The target was a metal-sensitive transcriptional regulator from the TACK group.

Target sequence: MTHHKLPEVEKRLAMIEGHIKGIRKMIADGKKYPEIVHQITAVRASLDGAMGLIIEDLVEGVSQAPHGKRKQATAELKDSLSTIL

Starting minibinder sequence: DDDEKTMRLLRGLVSFFLFFRKSRRGTRELLLKVLDIINKFLDMMVNGNEEAAIAFGEEAVEEPEELVEE

Computed backbone of the complex, before any changes:
């Protein structure tokens, strides 16, 4: 299986972690709900981006799968697409 | 050659799915239609129906306007 996007996924998840910590600080600082909703929405979009990279790697995994492993690779892609719907 | 074409079509279909999901241009119903197309394509490909998969995928990619309701 290929994992060409894994370092970028990890980097994005680290940035998201810091972003979430910032949201928790906003709550502690008494920021208003609309500001917090805006930031949570941005985190959701960032997670969607990270998931998109993983999906792209799953597609490449189908391309690179050995003859006997393509069925499993496609099953993993199908499951992931259904999950992120 | 057929394998390369098949994978190019799969990448295109998945890219459509991710784009509509991210952009909020499609409804959940549209996303389900695109997912169904992808699932059928993958089933044809895995079951050795590569010629059928290519024909199916080319038709789906060539008529994307039916998948977008704007």
């Amino acid at each position: 299986m290929t994992h060409h996007k894994l370092p970028e996924v990890e980097k994005r998840l680290a940035m998201i972690e810091g972003h979430i910590k910032g949201i928790r600080k906003m709550i502690a600082d008494g920021k208003k709900y609309p500001e917090i909703v805006h930031q949570i929405t941005a985190v959701r979009a960032s997670l969607d981006g990270a998931m998109g990279l993983i999906i792209e790697d799953l597609v490449e995994g189908v391309s690179q799968a050995p003859h006997g492993k393509r069925k499993q690779a496609t099953a993993e892609l199908k499951d992931s697409l259904s999950t992120i719907l | 050659d057929d394998d390369e074409k098949t994978m190019r079509l799969l990448r295109g279909l998945v890219s459509f799915f991710l784009f509509f999901r991210k952009s909020r241009r499609g409804t959940r119903e549209l996303l389900l239609k695109v997912l169904d197309i992808i699932n059928k394509f993958l089933d044809m490909m895995v079951n050795g129906n590569e010629e059928a998969a290519i024909a199916f995928g080319e038709e789906a990619v060539e008529e994307p306007e039916e998948l977008v309701e704007e």

Nothing was measured; all structures and effects on binding were computed predictions.

The first variant, Leu35→Met/Leu42→Phe/Met45→Trp, altered the binder's second helix. Leu35 had rested on target Leu81 and Ser82, Leu42 on target Thr74, Leu77 and Lys78, and Met45 on target Val62. The modelled interaction became far weaker, so the starting sequence remained the working design. No reliable pose emerged; the larger aromatic rings may have crowded the interface.

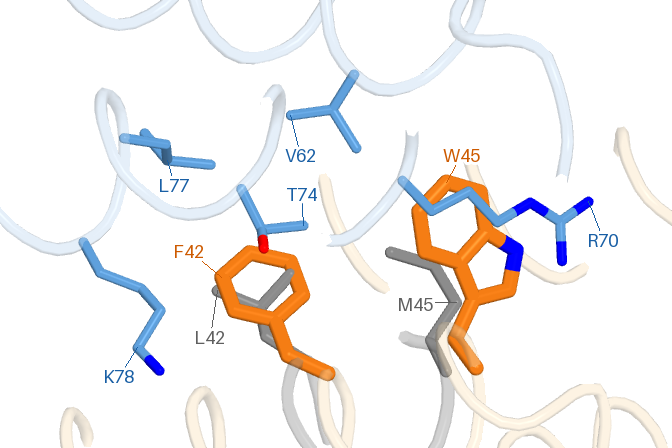
Leu42→Phe/Met45→Trp near target Val62, Thr74, Leu77 and Lys78, with old side chains gray, new ones orange and target residues blue. The close-ups each come from a single predicted structure, whose polar contacts are dashed; some don't hold up in repeat predictions, and the text doesn't count them.

Asn39→Asp/Met45→Gln replaced second-helix residues lying against target Lys78 and Val62, respectively. The calculation strongly disfavored it and could not place the binder with confidence. Although aspartate could in principle pair with lysine, greater polarity at these packing positions may have made them costlier to bury.

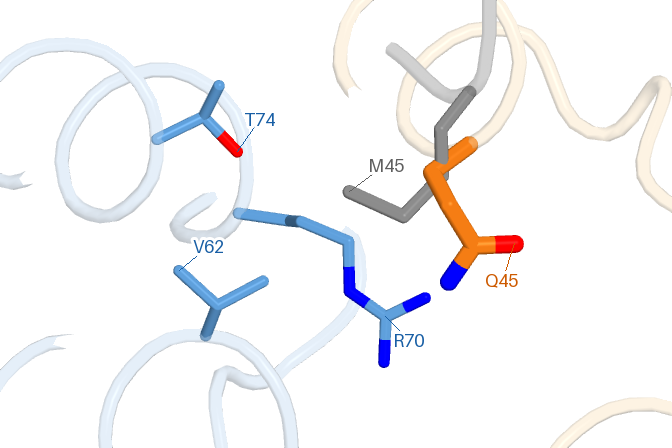
Met45→Gln beside target Val62, Arg70 and Thr74.

In Leu10→Ala/Met45→Ser, the first-helix leucine had touched target Val59 and Leu77, and the methionine target Val62. Predicted binding was much weaker. The pose was uncertain, but such short side chains probably left this nonpolar patch poorly covered.

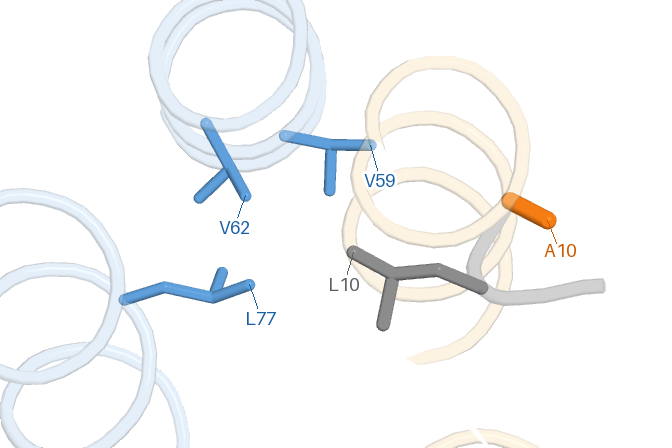
Leu10→Ala, overlaid on the earlier pose, with target Val59, Val62 and Leu77.

Arg11→Asn/Asp43→Trp changed the salt-bridge partners of target Glu60 and Lys78, respectively. The modelled interaction weakened. Asn11 only grazed target Val59, and Trp43 found no lasting partner, suggesting that charge pairing had been given up without compensating packing.

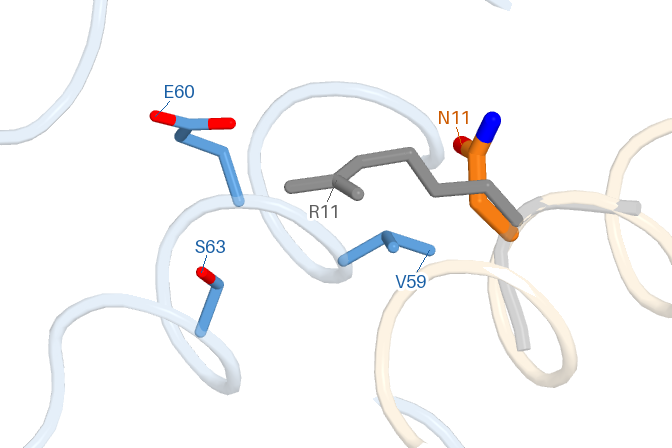
Arg11→Asn near target Val59, Glu60 and Ser63.

Next came Val14→Arg/Arg21→His/Leu42→Val. In the first helix, Val14 had covered target Val59, while Arg21 had paired with target Asp48, leaned on target Ile84 and hydrogen-bonded to its backbone. Leu42 had contacted target Thr74, Leu77 and Lys78. The variant was heavily disfavored by the calculation and had no dependable pose. Burying a charge at position 14 and shortening the side chain at 42 were both plausible causes.

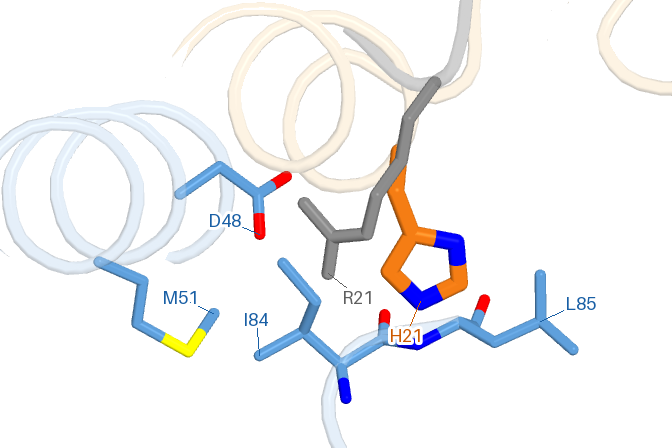
Arg21→His, overlaid on the earlier pose, with target Asp48 and Ile84.

Asp3→Tyr/Ile38→Ser replaced a first-helix acid paired with target Arg70 and a second-helix residue touching target Leu81. The modelled interaction was far weaker, with the binder's placement unresolved. Serine may have undermined hydrophobic packing, although its effect could not be separated from the tyrosine's.

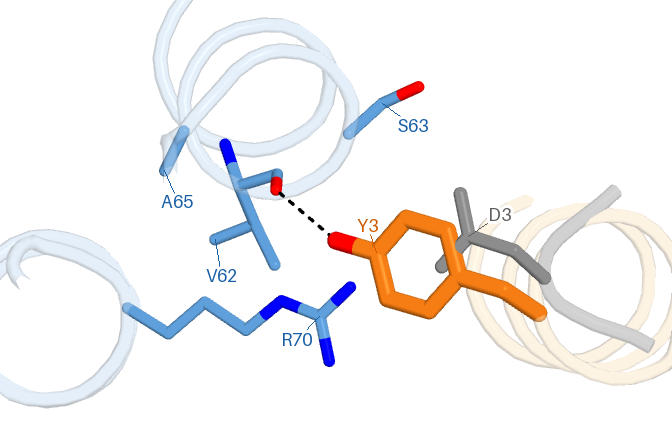
Asp3→Tyr beside target Val62, Ser63 and Arg70.

In Arg21→Asn/Leu32→Phe/Val46→Glu, the arginine had engaged target Asp48 and Ile84, the leucine target Leu85, and the valine target Lys71 and Thr74. The calculation strongly disfavored the combination. No trustworthy pose was available to explain this, though glutamate may have suited the valine's packing site poorly.

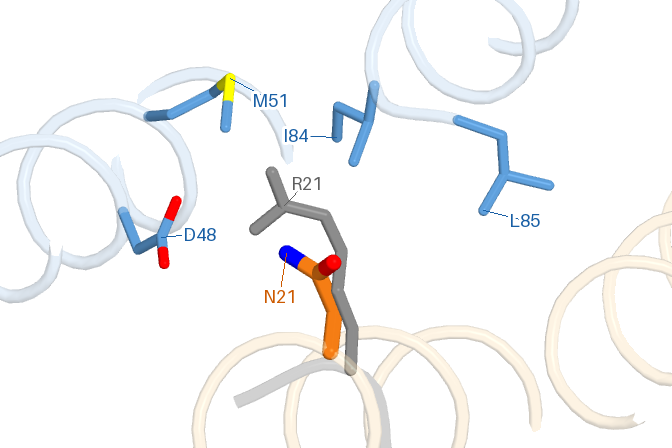
Arg21→Asn with target Asp48, Met51 and Ile84.

Arg11→Tyr/Arg21→Val/Met45→Val exchanged the arginines paired with target Glu60 and Asp48, along with the methionine on target Val62. Predicted binding was essentially unchanged, and the substitutions were not kept. Tyr11 lay against target Val59, Val21 retained contact with target Ile84, and Val45 brushed target Arg70. The original residues thus seemed replaceable, perhaps because nonpolar packing offset the lost salt bridges.

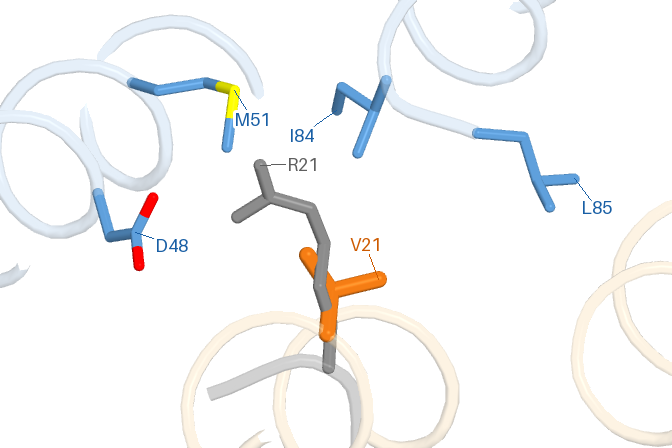
Arg21→Val with target Asp48, Met51 and Ile84.

Arg11→Tyr/Leu18→Tyr again replaced the partner of target Glu60, together with a first-helix leucine seated on target Gly52 and Ile55. The modelled interaction grew weaker. Tyr11 met target Val59, while Tyr18 hydrogen-bonded to the backbone of target Asp48 and touched target Met51, Gly52, Ile55 and Ile84. These broader contacts did not explain the decline.

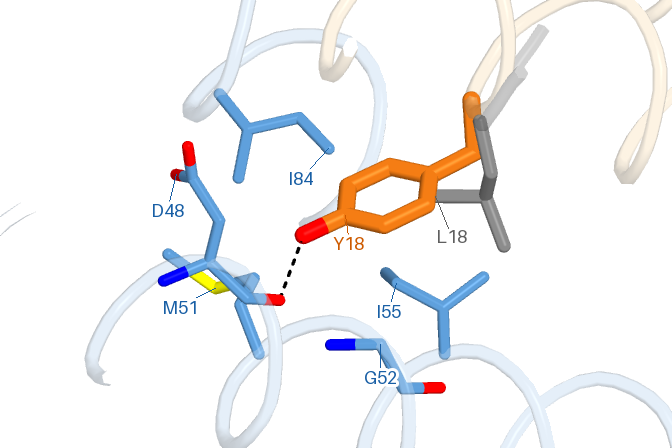
Leu18→Tyr among target Asp48, Met51, Gly52, Ile55 and Ile84.

Of the residues changed in Asp3→Trp/Asn47→Glu/Glu66→Ala, only Asp3 had a steady partner, target Arg70. The calculation favored this variant, which became the working design. Trp3 lay against target Ser63 and Arg70 and hydrogen-bonded to the serine's backbone, whereas Glu47 and Ala66 made no persistent contact. The broad indole ring was the likeliest contributor, although it was not tested alone.

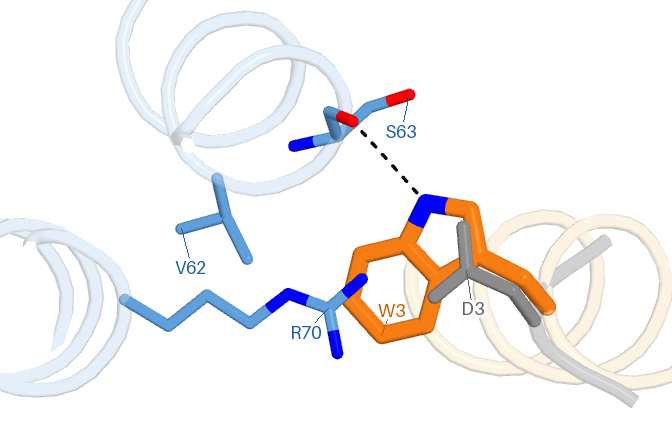
Asp3→Trp beside target Val62, Ser63 and Arg70.

Leu10→Ile/Arg28→His/Leu31→Glu followed. Leu10 had contacted target Val59 and Leu77; in the second helix, Arg28 had skimmed target Leu85 and Leu31 had rested on it. The modelled interaction weakened sharply. Ile10 scarcely reached target Val59, His28 and Glu31 both met target Leu85, and binder Ile38 and Met45 lost their packing contacts. A poorer fit of branched isoleucine, or a charge against leucine, may have been responsible.

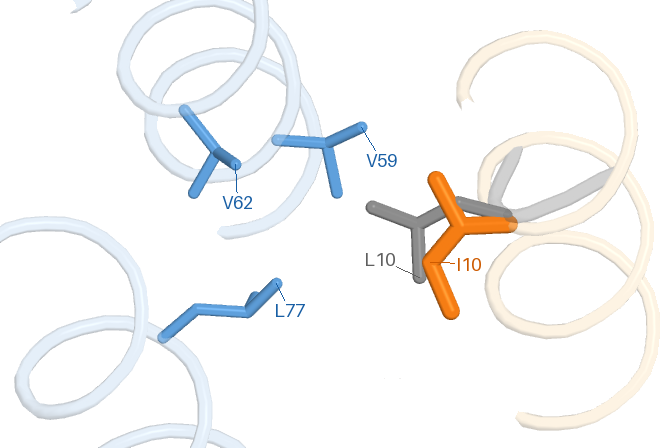
Leu10→Ile near target Val59, Val62 and Leu77.

Trp3→Glu/Arg21→Ile/Asn39→Trp replaced the tryptophan on target Ser63 and Arg70, the arginine on target Asp48 and Ile84, and the asparagine on target Lys78. It was disfavored by the calculation. Glu3 formed a salt bridge with target Arg70, Ile21 made only glancing contact with the arginine's partners, and Trp39 lay on target Lys78. Charge pairing at position 3 may have been worth less than the indole's packing, though Ile21 could also have contributed.

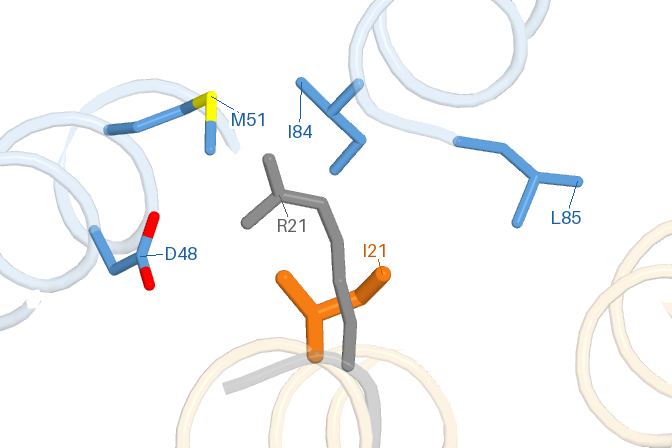
Arg21→Ile with target Asp48, Met51 and Ile84.

In Leu10→Tyr/Arg21→Val/Ile38→Val, the leucine had touched target Val59 and Leu77, the arginine target Asp48 and Ile84, and the isoleucine target Leu81. Predicted binding weakened. Tyr10 kept the leucine's partners, Val21 held only target Ile84, and Val38 hardly reached target Leu81. Binder Trp3, Leu18 and Leu42 also lost some packing, possibly because the bulky tyrosine shifted the helices.

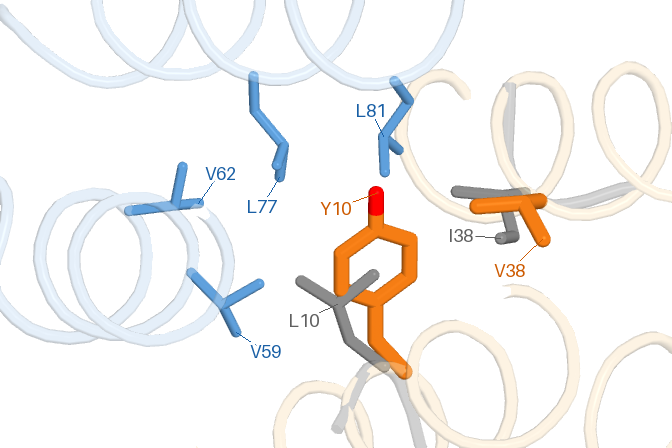
Leu10→Tyr/Ile38→Val near target Val59, Leu77 and Leu81.

Gly12→Lys/Asn39→Phe altered a first-helix glycine with no steady target contact and the asparagine beside target Lys78. The modelled interaction became stronger, and both substitutions entered the working design. Phe39 lay along target Lys78, Lys12 had no stable partner, and binder Leu35 left target Ser82. The ring may have better covered the target lysine's aliphatic stem, while replacing glycine may have steadied the helix.

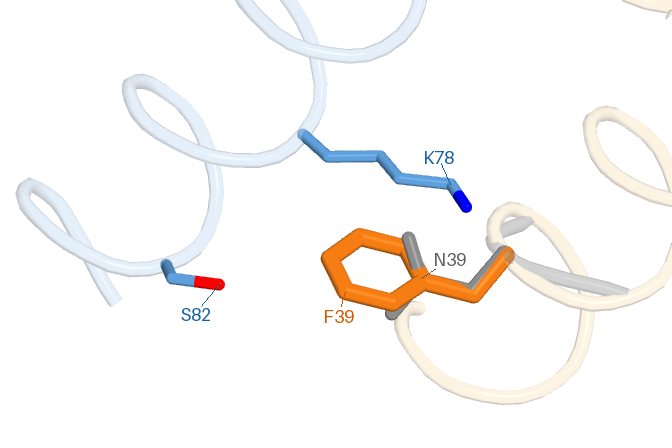
Asn39→Phe beside target Lys78 and Ser82.

Phe17→Leu/Arg28→Glu/Leu31→Gln changed a first-helix ring spanning target Leu81, Ile84 and Leu85, plus residues then lightly touching target Leu85. The calculation disfavored the variant. Leu17 and Gln31 each packed only against target Leu85, and Glu28 had no lasting contact. The smaller side chain at 17 probably filled this hydrophobic patch less completely.

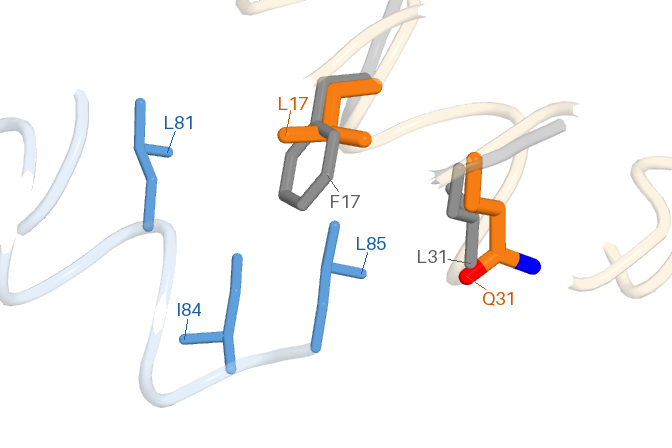
Phe17→Leu/Leu31→Gln with target Leu81, Ile84 and Leu85.

Leu30→Asp/Leu32→Glu placed acids early in the second helix, where Leu30 had lacked a steady partner and Leu32 had touched target Leu85. The modelled interaction strengthened, making this the working design. Asp30 stayed out of contact and Glu32 only grazed target Leu85, which binder Arg28 and Leu35 now packed against. Binder Phe39 gained contact with target Leu81 as Ile38 lost it. The benefit may therefore have come indirectly, through repacking of the helix.

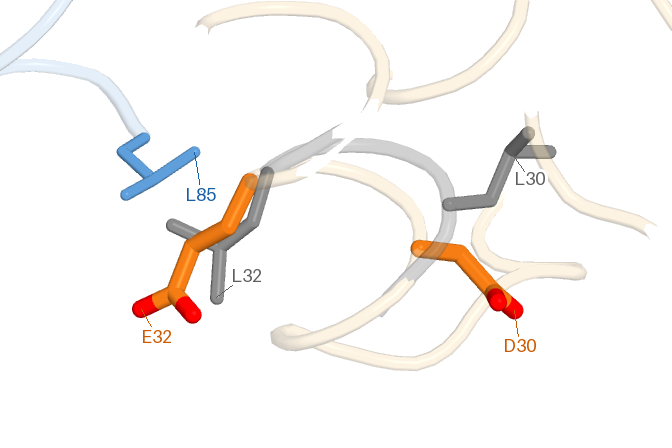
Leu30→Asp/Leu32→Glu with target Leu85.

In Phe17→Tyr/Leu31→Phe/Leu42→Thr, Phe17 had spanned target Leu81, Ile84 and Leu85, Leu31 had met target Leu85, and Leu42 had reached target Thr74, Leu77 and Lys78. Weaker binding was predicted. Both new rings preserved the earlier contacts, and Tyr17 added a hydrogen bond to the backbone of target Leu81, but Thr42 retained only target Thr74. Reduced packing at 42 plausibly outweighed any gain.

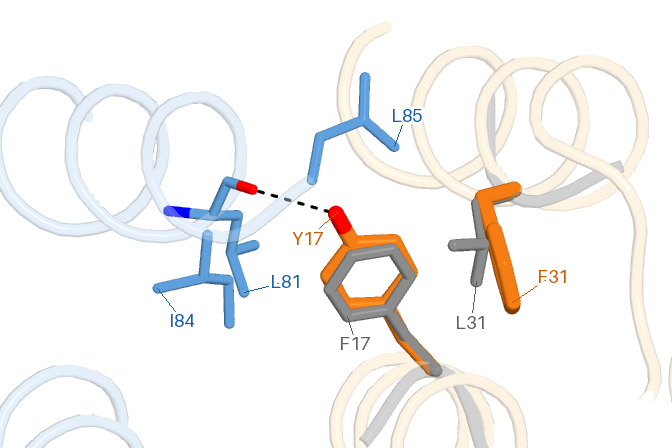
Phe17→Tyr/Leu31→Phe with target Leu81, Ile84 and Leu85.

Thr6→Gln/Asn49→Glu involved a first-helix residue and a loop residue, neither in steady contact with the target. The modelled interaction stayed about the same, and the working design was retained. Neither new side chain engaged the target, and packing shifts elsewhere apparently had little net effect.

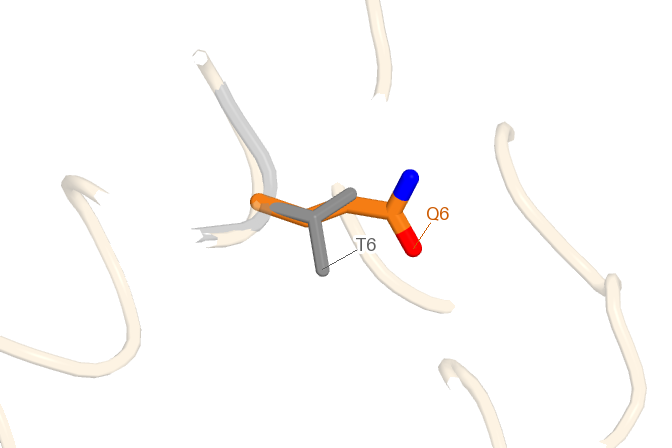
Thr6→Gln, with no target residue near enough to draw.

The best design overall carried Asp3→Trp/Gly12→Lys/Leu30→Asp/Leu32→Glu/Asn39→Phe/Asn47→Glu/Glu66→Ala. The calculation favored it greatly over the starting binder and modelled its interface with confidence.

Final sequence: DDWEKTMRLLRKLVSFFLFFRKSRRGTREDLEKVLDIIFKFLDMMVEGNEEAAIAFGEEAVEEPEALVEE

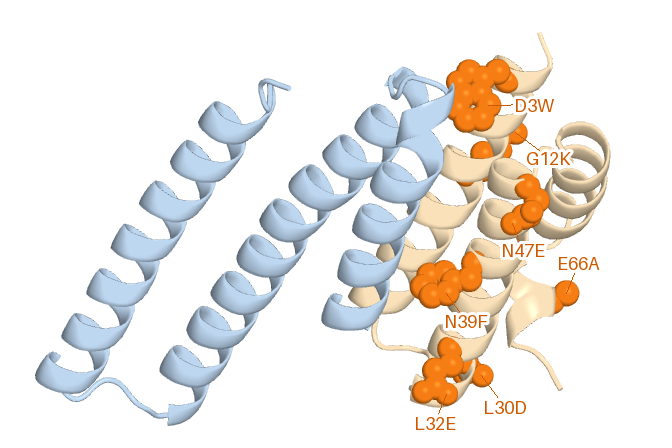
The final complex, with the target pale blue, the binder pale orange and substituted side chains as orange spheres.

Taken together, the predictions favored a binder that laid two largely hydrophobic helical faces against the target. On the first helix, Leu10 and Val14 covered target Val59, Leu18 sat on target Gly52 and Ile55, and aromatic Phe17 spanned target Leu81, Ile84 and Leu85. On the second, Leu31 and Leu35 gathered around target Leu85, Leu42 reached target Thr74, Leu77 and Lys78, and Val46 met target Lys71 and Thr74. Favored variants also placed tryptophan at 3, against target Ser63 and Arg70, phenylalanine at 39, against target Lys78 and Leu81, and charged residues at the peripheral positions 12, 30 and 32.

Salt bridges joined binder Arg11 to target Glu60, Arg21 and Arg24 to target Asp48, Asp43 to target Lys78, and Glu50 to target Arg70, although packing seemed able to replace those at 11 and 21. The calculation disfavored variants that resized or reshaped binder residues 10, 17, 18, 38 or 42, or put a charge at 14 or 31, even when new hydrogen bonds formed. Because substitutions always came in groups, these preferences for individual positions remained inferences.